The starting design is a 69-residue helical minibinder, modelled with its second and third helices lying against a helix-turn-helix protein from Bacillaceae.

Target: MRQKEKSNQFAIFLYNARLERGWSLREAGMRTGLEPSYINRLERGKRINPSVSTIQSLAVAFQVEMIDLAELVLQTLEKEKNNH

Starting design: MSELEEALEELREFLRRHAEEVSPSMTRIFEFILENPAEVPRTLELLRRVFGGDEEFERIAARIEEAMR

A model of the two together, with the target as the first chain:
């Protein structure tokens, strides 16, 4: 099991949200203004450090709040038991 | 500057000093979100998951909460 897939709640959300909407990576790219390859890397957990502008674009396109996306990114960072 | 603005600036400074614990990108995201005072209570809740029990964080959070009273 790859070390980041299970703990990356942000990546999991993006993948599921895109599939639930029936969007290809190309369509998600058009709606977010992000490159499809970058969206793919986010969904695969290869980029865990999204910028403010990336979070804004995702929030608009998926019709969710920025703070909800921030929570998912933060959960990815909370990998350590007891916050050590 | 109002008491709330002063307390929020303390929070921003705290986050910048602790950027490695949150990440520099997340620090900027929280700073952006905190421009809207309505988001402050939820943001403090999330930050407590990282900084709960930190004496400086809790003092700043209390200052913010008092200023919002």
């Amino acid at each position: 099991m790859r070390q980041k897939e299970k703990s990356n709640q942000f990546a999991i959300f993006l993948y599921n949200a895109r599939l639930e909407r029936g969007w290809s990576l190309r369509e998600a790219g058009m709606r977010t203004g992000l490159e499809p390859s970058y969206i793919n890397r986010l969904e695969r957990g290869k980029r865990i450090n999204p910028s403010v502008s990336t979070i804004q674009s995702l929030a608009v396109a998926f019709q969710v709040e920025m703070i909800d996306l921030a929570e998912l990114v933060l959960q990815t960072l909370e990998k350590e038991k007891n916050n050590h | 500057m109002s008491e709330l603005e002063e307390a929020l600036e303390e929070l921003r400074e705290f986050l910048r000093r602790h950027a490695e614990e949150v990440s520099p990108s997340m620090t900027r995201i929280f700073e952006f979100i905190l421009e809207n005072p309505a988001e402050v209570p939820r943001t403090l809740e999330l930050l407590r998951r990282v900084f709960g029990g930190d004496e400086e964080f809790e003092r700043i959070a209390a200052r913010i909460e008092e200023a919002m009273r």

On binder helix 2, S25 hydrogen-bonds to the target's N49 and P50 backbone, while M26, I29, F32 and I33 cover a largely nonpolar patch that includes the target's V52, I55, M66, I67, A70 and V73. Helix 3 brings L46 and V50 against the target's I67 and L74, respectively, and R42 and R49 form salt bridges with its acidic residues.

All structures here are computed, and every binding outcome is a prediction drawn from them rather than a measurement. Each mutant is built from, and compared with, the best design so far, called the working design.

## Mutant 1: I33M and L46H

True or false: the I33M/L46H mutant and the working design bind about equally?

Result: False; it is predicted to bind far worse. The binder's I33 lies against the target's M66 and I67, and its L46 against I67 and E71. With methionine and histidine there, no reliable complex emerges. Disturbing two nonpolar neighbours of the target's I67 is a plausible cause.

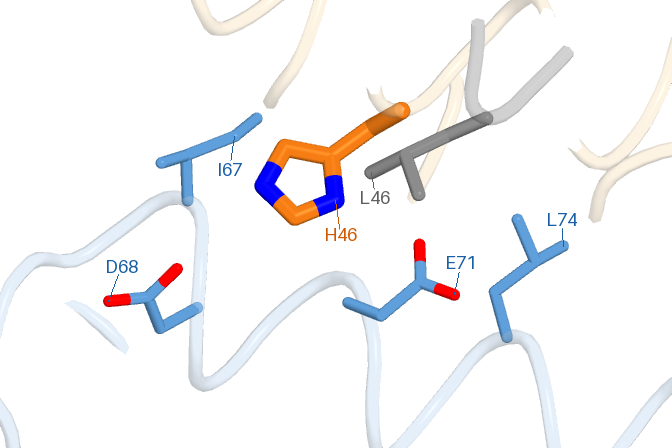
L46H near the target's I67, D68, E71 and L74, with the old side chain gray, the new one orange and target residues blue. Here and below, any dashes link polar atoms that lie close in one sampled model; some don't hold up in repeat predictions, and the text doesn't count them.

## Mutant 2: V22A and R49F

Does V22A with R49F enhance affinity?

Result: No, predicted affinity falls sharply. The binder's V22 only grazes the target's L77, while R49 forms salt bridges with the target's E71 and E78. The mutant has no dependable placement. Phenylalanine may sit poorly beside those acids, though V22A could also contribute.

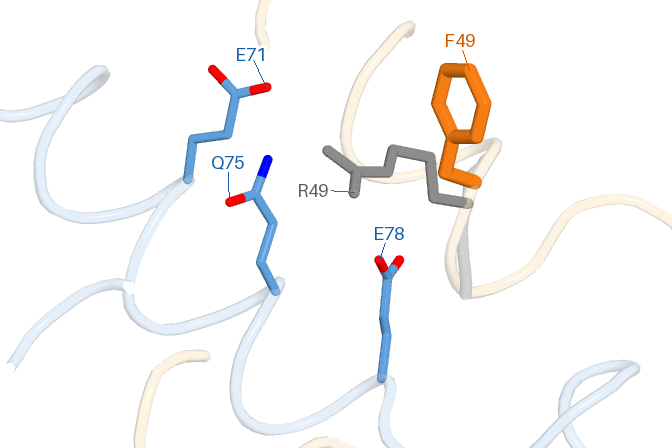
R49F, laid onto the earlier pose, with the target's E71, Q75 and E78.

## Mutant 3: F30W and L46I

Is the F30W/L46I mutant a stronger binder?

Result: No, it is predicted to be weaker. The binder's F30 just brushes the target's I67, A70 and L74, whereas W30 presses against I67 and A70. I46 keeps leucine's partners, the target's I67 and E71. These contacts do not explain the decline.

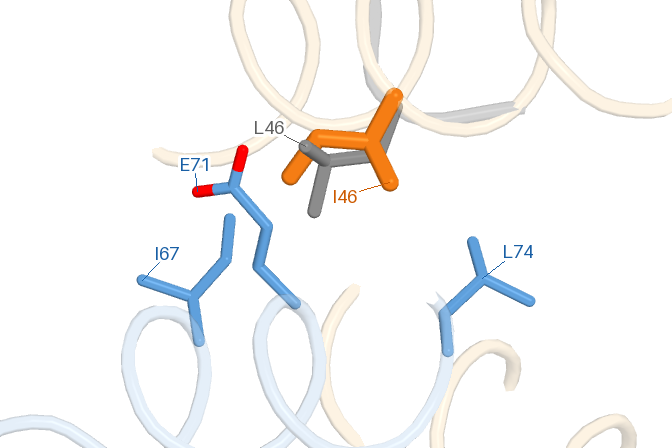
L46I beside the target's I67, E71 and L74.

## Mutant 4: I33A and R42L

True or false: I33A with R42L leaves binding about the same?

Result: False; predicted binding is much poorer. The binder's R42 rests against the target's I67 and pairs with its D68 and E71. Leucine cannot form those salt bridges, and alanine offers less surface than I33 to the target's M66 and I67. Either loss may explain why no convincing complex forms.

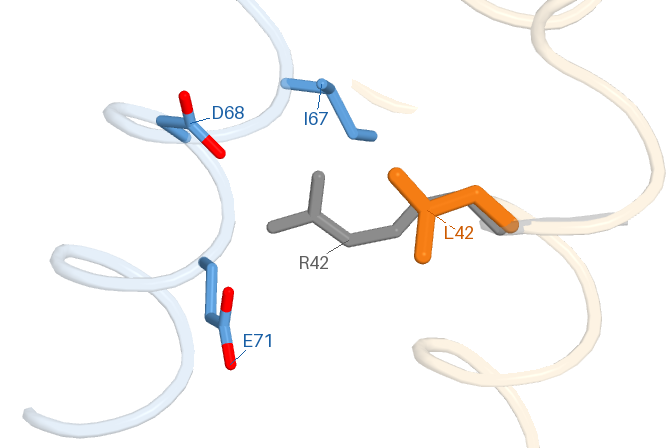
R42L, laid onto the earlier pose, with the target's I67, D68 and E71.

## Mutant 5: F32W and V50P

Does F32W with V50P raise affinity?

Result: No, predicted affinity is comparable. The binder's W32 meets the same target residues as F32 (V52, Q56 and M66), suggesting room for a larger ring. Its P50 keeps only a trace of valine's contact with the target's L74, and its R49 loses the salt bridge to E71. The working design stays unchanged.

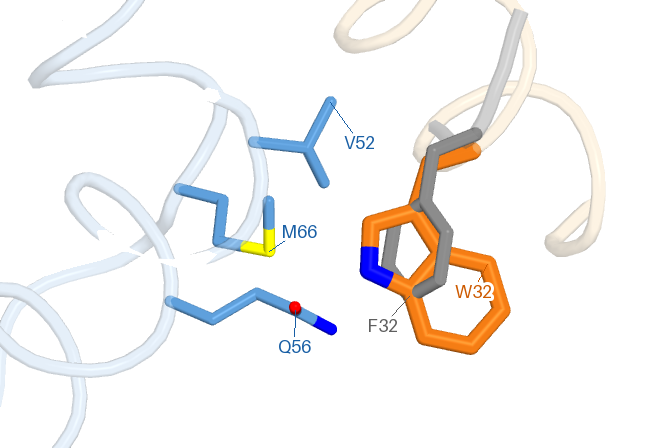
F32W beside the target's V52, Q56 and M66.

## Mutant 6: S25P and L46Q

Do S25P and L46Q make a stronger binder?

Result: No, a far weaker one is predicted, with no trustworthy pose. Proline lacks the hydroxyl that lets the binder's S25 hydrogen-bond to the target's N49 and P50 backbone. Glutamine puts a polar group where L46 covers the target's I67. Both changes may hurt.

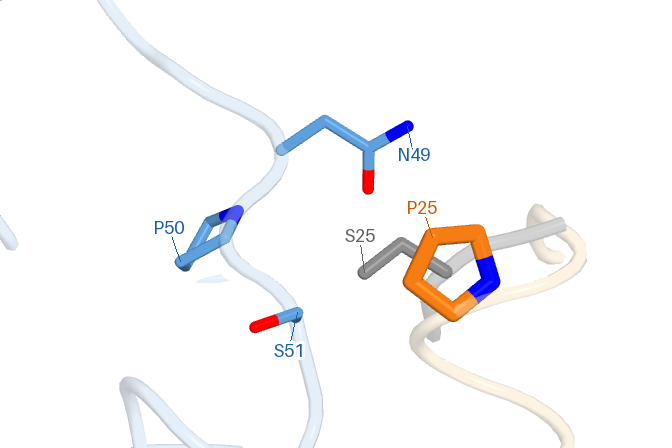
S25P near the target's N49, P50 and S51.

## Mutant 7: S25L and M26Y

True or false: the S25L/M26Y mutant binds about as well as the working design?

Result: False; it is expected to bind far worse. The model cannot place it with confidence. Leucine has no side-chain hydrogen bonds to offer the target's N49 loop, and tyrosine may be too bulky where the binder's M26 meets the target's A70 and V73.

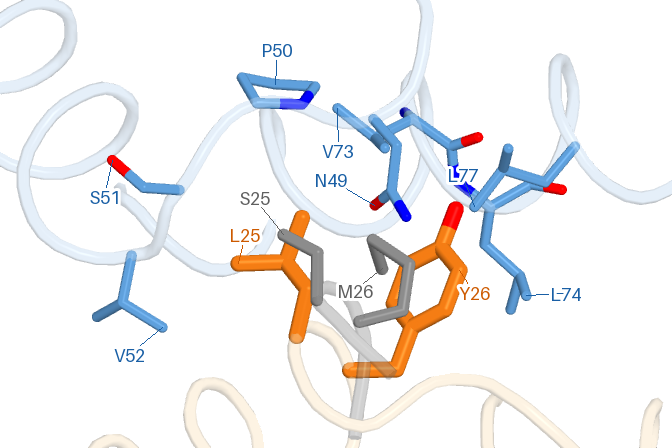
M26Y and S25L with the target's N49, P50, S51, V52, V73, L74 and L77.

## Mutant 8: M26L and R49Q

Does M26L with R49Q enhance affinity?

Result: Yes, predicted affinity is enhanced. The binder's L26 keeps methionine's contacts with the target's A70 and V73 and also reaches L74 and L77, while F30 settles against the target's I67. Q49 gives up arginine's salt bridges to the target's E71 and E78 and only skims L74.

A closer nonpolar fit probably outweighs the lost charge pairs, although neither substitution is tested alone. Both carry forward into the new working design.

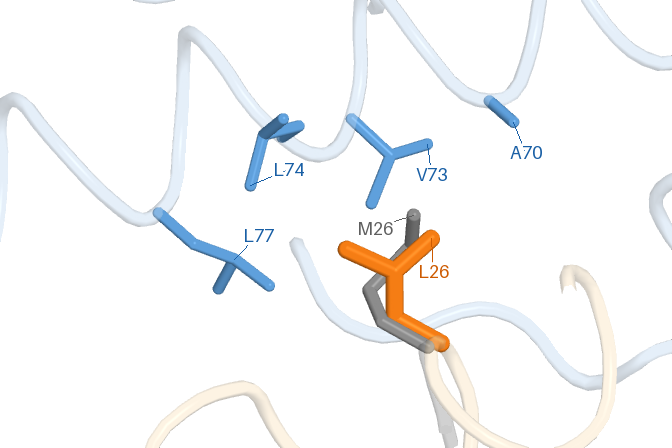
M26L among the target's A70, V73, L74 and L77.

## Mutant 9: R42L and T43F

Is the R42L/T43F mutant a stronger binder?

Result: No, it is predicted to be much weaker, and its placement is unresolved. The binder again loses R42's salt bridges to the target's D68 and E71, while a large ring replaces T43, which only grazes the target's I67. A second setback involving R42L casts suspicion on that substitution without isolating it.

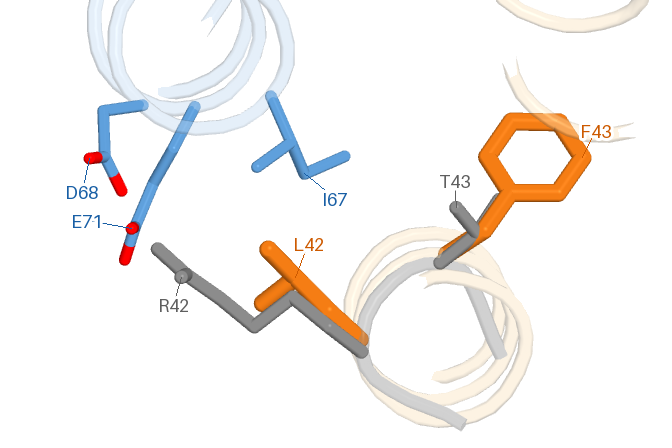
R42L and T43F, laid onto the earlier pose, with the target's I67, D68 and E71.

## Mutant 10: S23G and M68L

True or false: S23G with M68L leaves binding roughly unchanged?

Result: False; predicted binding is worse. The binder's S23, in the loop before helix 2, hydrogen-bonds to the target's N49, and glycine has no lasting contact. Binder position 68 makes no consistent contact as either residue. The lost hydrogen bond, or a floppier loop, is the likelier explanation.

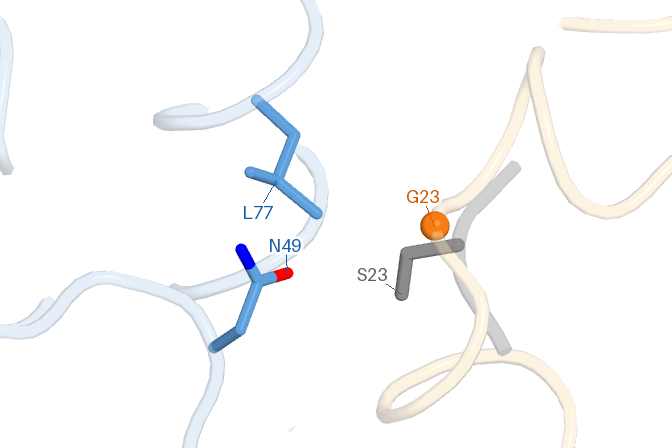
S23G with the target's N49 and L77.

## Mutant 11: R42N and L46R

Does R42N with L46R improve affinity?

Result: No, predicted affinity is greatly diminished, and no credible pose remains. Asparagine is short and neutral, a poor stand-in for the binder's R42 beside the target's D68 and E71. Arginine a helical turn later apparently cannot compensate, and it replaces the leucine that covers the target's I67.

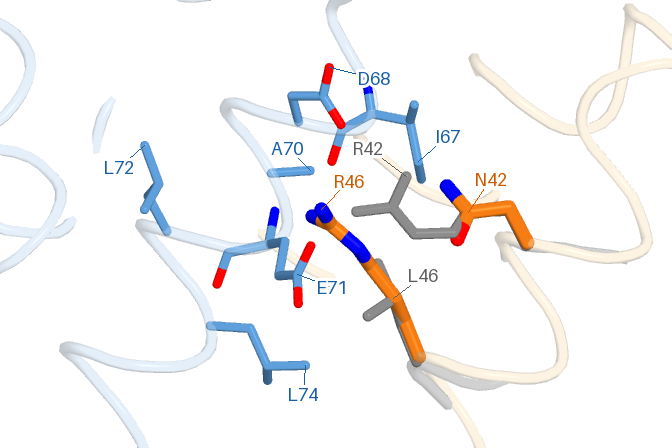
L46R and R42N, laid onto the earlier pose, with the target's I67, D68, A70, E71, L72 and L74.

## Mutant 12: R28K and R42H

Do R28K and R42H strengthen binding?

Result: No, predicted binding is far weaker. The binder's K28, like R28, just brushes the target's V52. H42 still lies against the target's I67 but loses the salt bridges to D68 and E71, and the binder's V50 loses contact with L74. Since R28K is so mild, the likely lesson is that position 42 needs arginine's charge and reach.

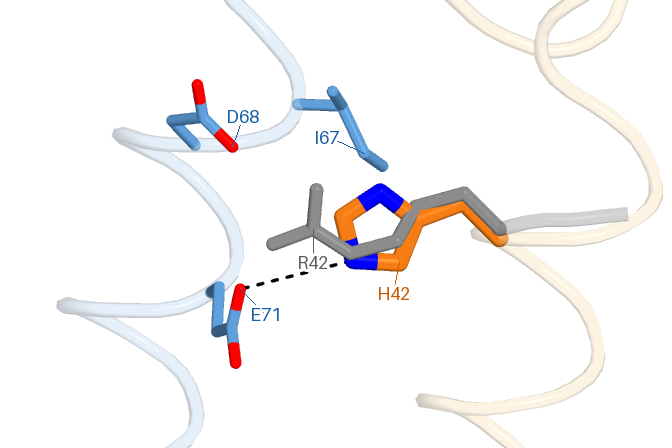
R42H beside the target's I67, D68 and E71.

## Mutant 13: I29Y and Q49L

True or false: the I29Y/Q49L mutant and the working design bind about equally?

Result: False; it is predicted to bind much worse, with no reliable docking position. The binder's I29 nestles against the target's S51, V52 and I55, where tyrosine may not fit. Q49 hardly meets the target, but leucine there would put a greasy group near the target's acids and could share the blame.

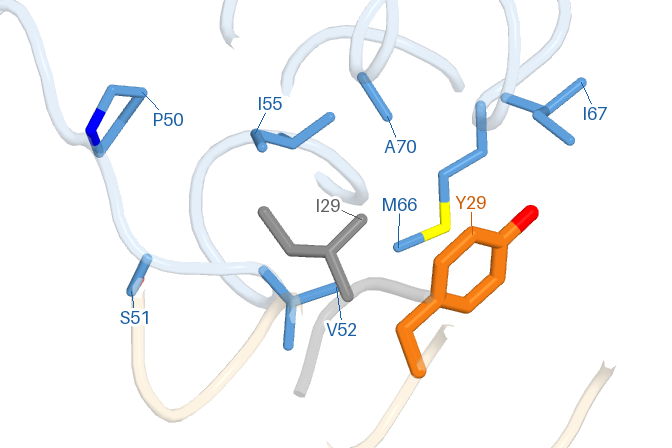
I29Y with the target's P50, S51, V52, I55, M66, I67 and A70.

## Mutant 14: L26V and F32L

Does L26V with F32L enhance affinity?

Result: No, predicted affinity drops steeply. The binder's V26 keeps the target's V73 and L74 but loses A70 and L77. L32 holds none of phenylalanine's contacts with the target's V52, Q56 and M66.

Helix 2 seems to shift: S25 gains contacts along the target's P50 to V52, while I29 leaves the target's S51 and I33 leaves M66. The binder's E39 also loses its like-charge contact with the target's E65, but this apparently cannot offset the thinner packing.

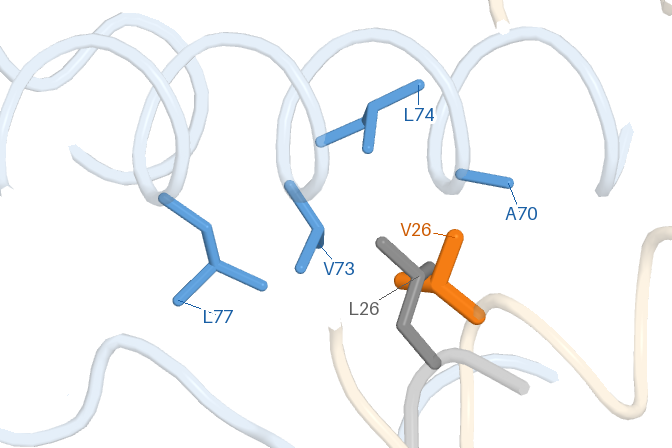
L26V among the target's A70, V73, L74 and L77.

## Mutant 15: S25N and F32V

Is the S25N/F32V mutant a stronger binder?

Result: Yes, it is predicted to be stronger. In the working design, S25 hydrogen-bonds to both the side chain and backbone of the target's N49. N25 keeps the backbone bond and lies against the target's P50 and S51. V32 retains the target's V52 and M66 but gives up Q56, and the binder's F30 loses contact with I67.

Asparagine may fit the target's loop more closely, though the contacts do not clearly explain the gain. Both substitutions join the working design.

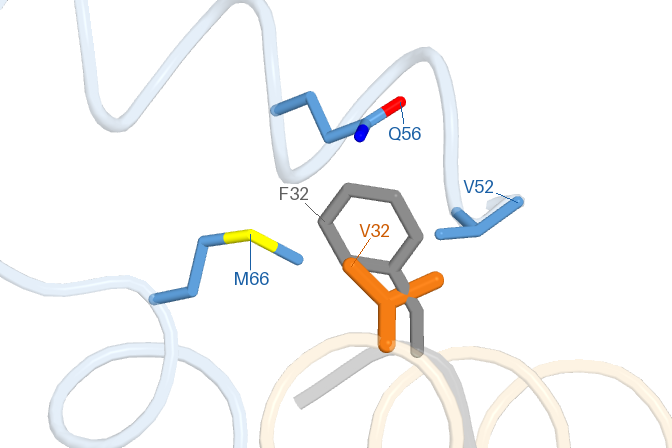
F32V beside the target's V52, Q56 and M66.

## Mutant 16: E21P and E58R

True or false: E21P with E58R leaves binding much as it is?

Result: False; it is predicted to be far worse. The backbone of the binder's E21 hydrogen-bonds to the target's K81, a link P21 lacks. Binder position 58 has no regular target contact before or after. N25 gains contact with the target's N49, but V32 loses V52. Proline may distort the end of helix 1 and unsettle helix 2.

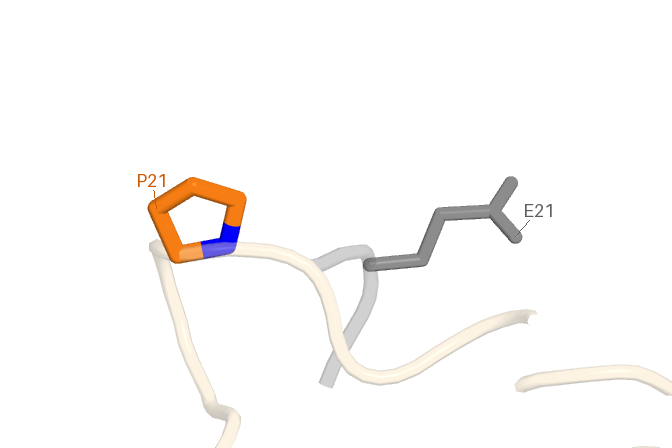
E21P, with the old binder laid onto the new pose and no target residue close enough to draw.

## Mutant 17: I29T and Q49R

Does I29T with Q49R raise affinity?

Result: No, predicted affinity is comparable. The binder's T29, branched like isoleucine, keeps the target's V52 and I55 but loses S51. R49 restores the salt bridges to the target's E71 and E78. The effects may cancel, or both may be small. Neither substitution is kept.

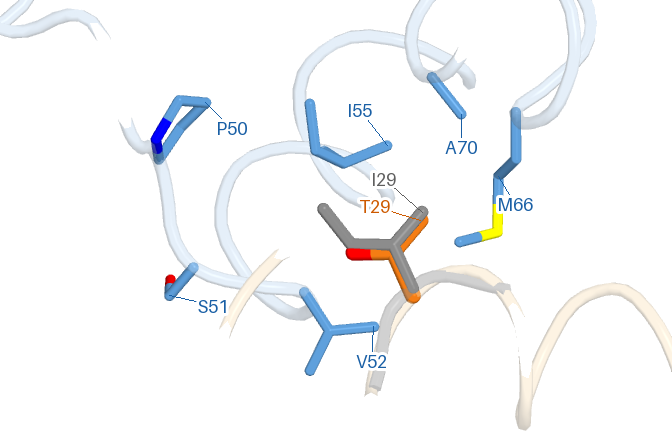
I29T with the target's P50, S51, V52, I55, M66 and A70.

## What this target wants

The best design overall is mutant 15, carrying S25N, M26L, F32V and R49Q. Its modelled interface is confident, and it is predicted to bind far better than the start.

Final design: MSELEEALEELREFLRRHAEEVSPNLTRIFEVILENPAEVPRTLELLRQVFGGDEEFERIAARIEEAMR

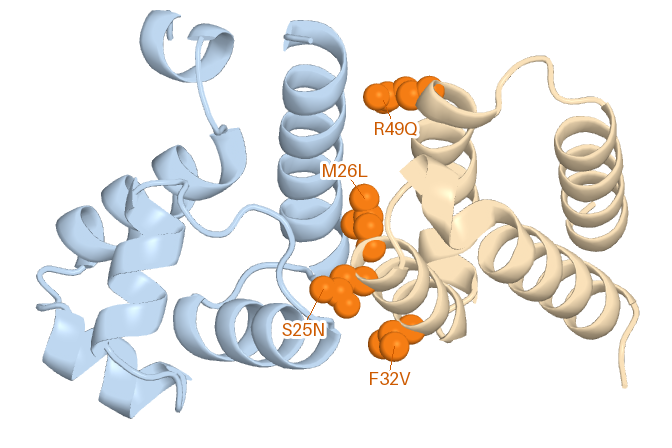
The final complex, with the target pale blue, the binder pale orange and side chains that differ from the start as orange spheres.

Because substitutions come in pairs, preferences at single positions are inferences. The predictions favor a well-fitted nonpolar face on binder helix 2: leucine at 26 against the target's A70, V73 and L74, isoleucine at 29 against V52 and I55, and isoleucine at 33 against M66 and I67. Threonine appears tolerable at 29, at least alongside R49. Position 32 shows no simple size rule, and seems to need a side chain that stays in touch with the target's V52 and M66, as valine, phenylalanine and tryptophan do.

On helix 3, the predictions favor R42, which spans the target's I67 to reach D68 and E71, and L46 beside it. Every mutant that replaces either fares worse. Binder position 49 accepts glutamine or arginine, so its salt bridges look optional. At the target's N49 loop, small hydrogen-bonding residues are favored, with serine at binder position 23 and asparagine at 25.

The predictions argue against tyrosine at binder positions 26 and 29, valine at 26, nonpolar residues at 25 and 49, glycine at 23, and proline at 21.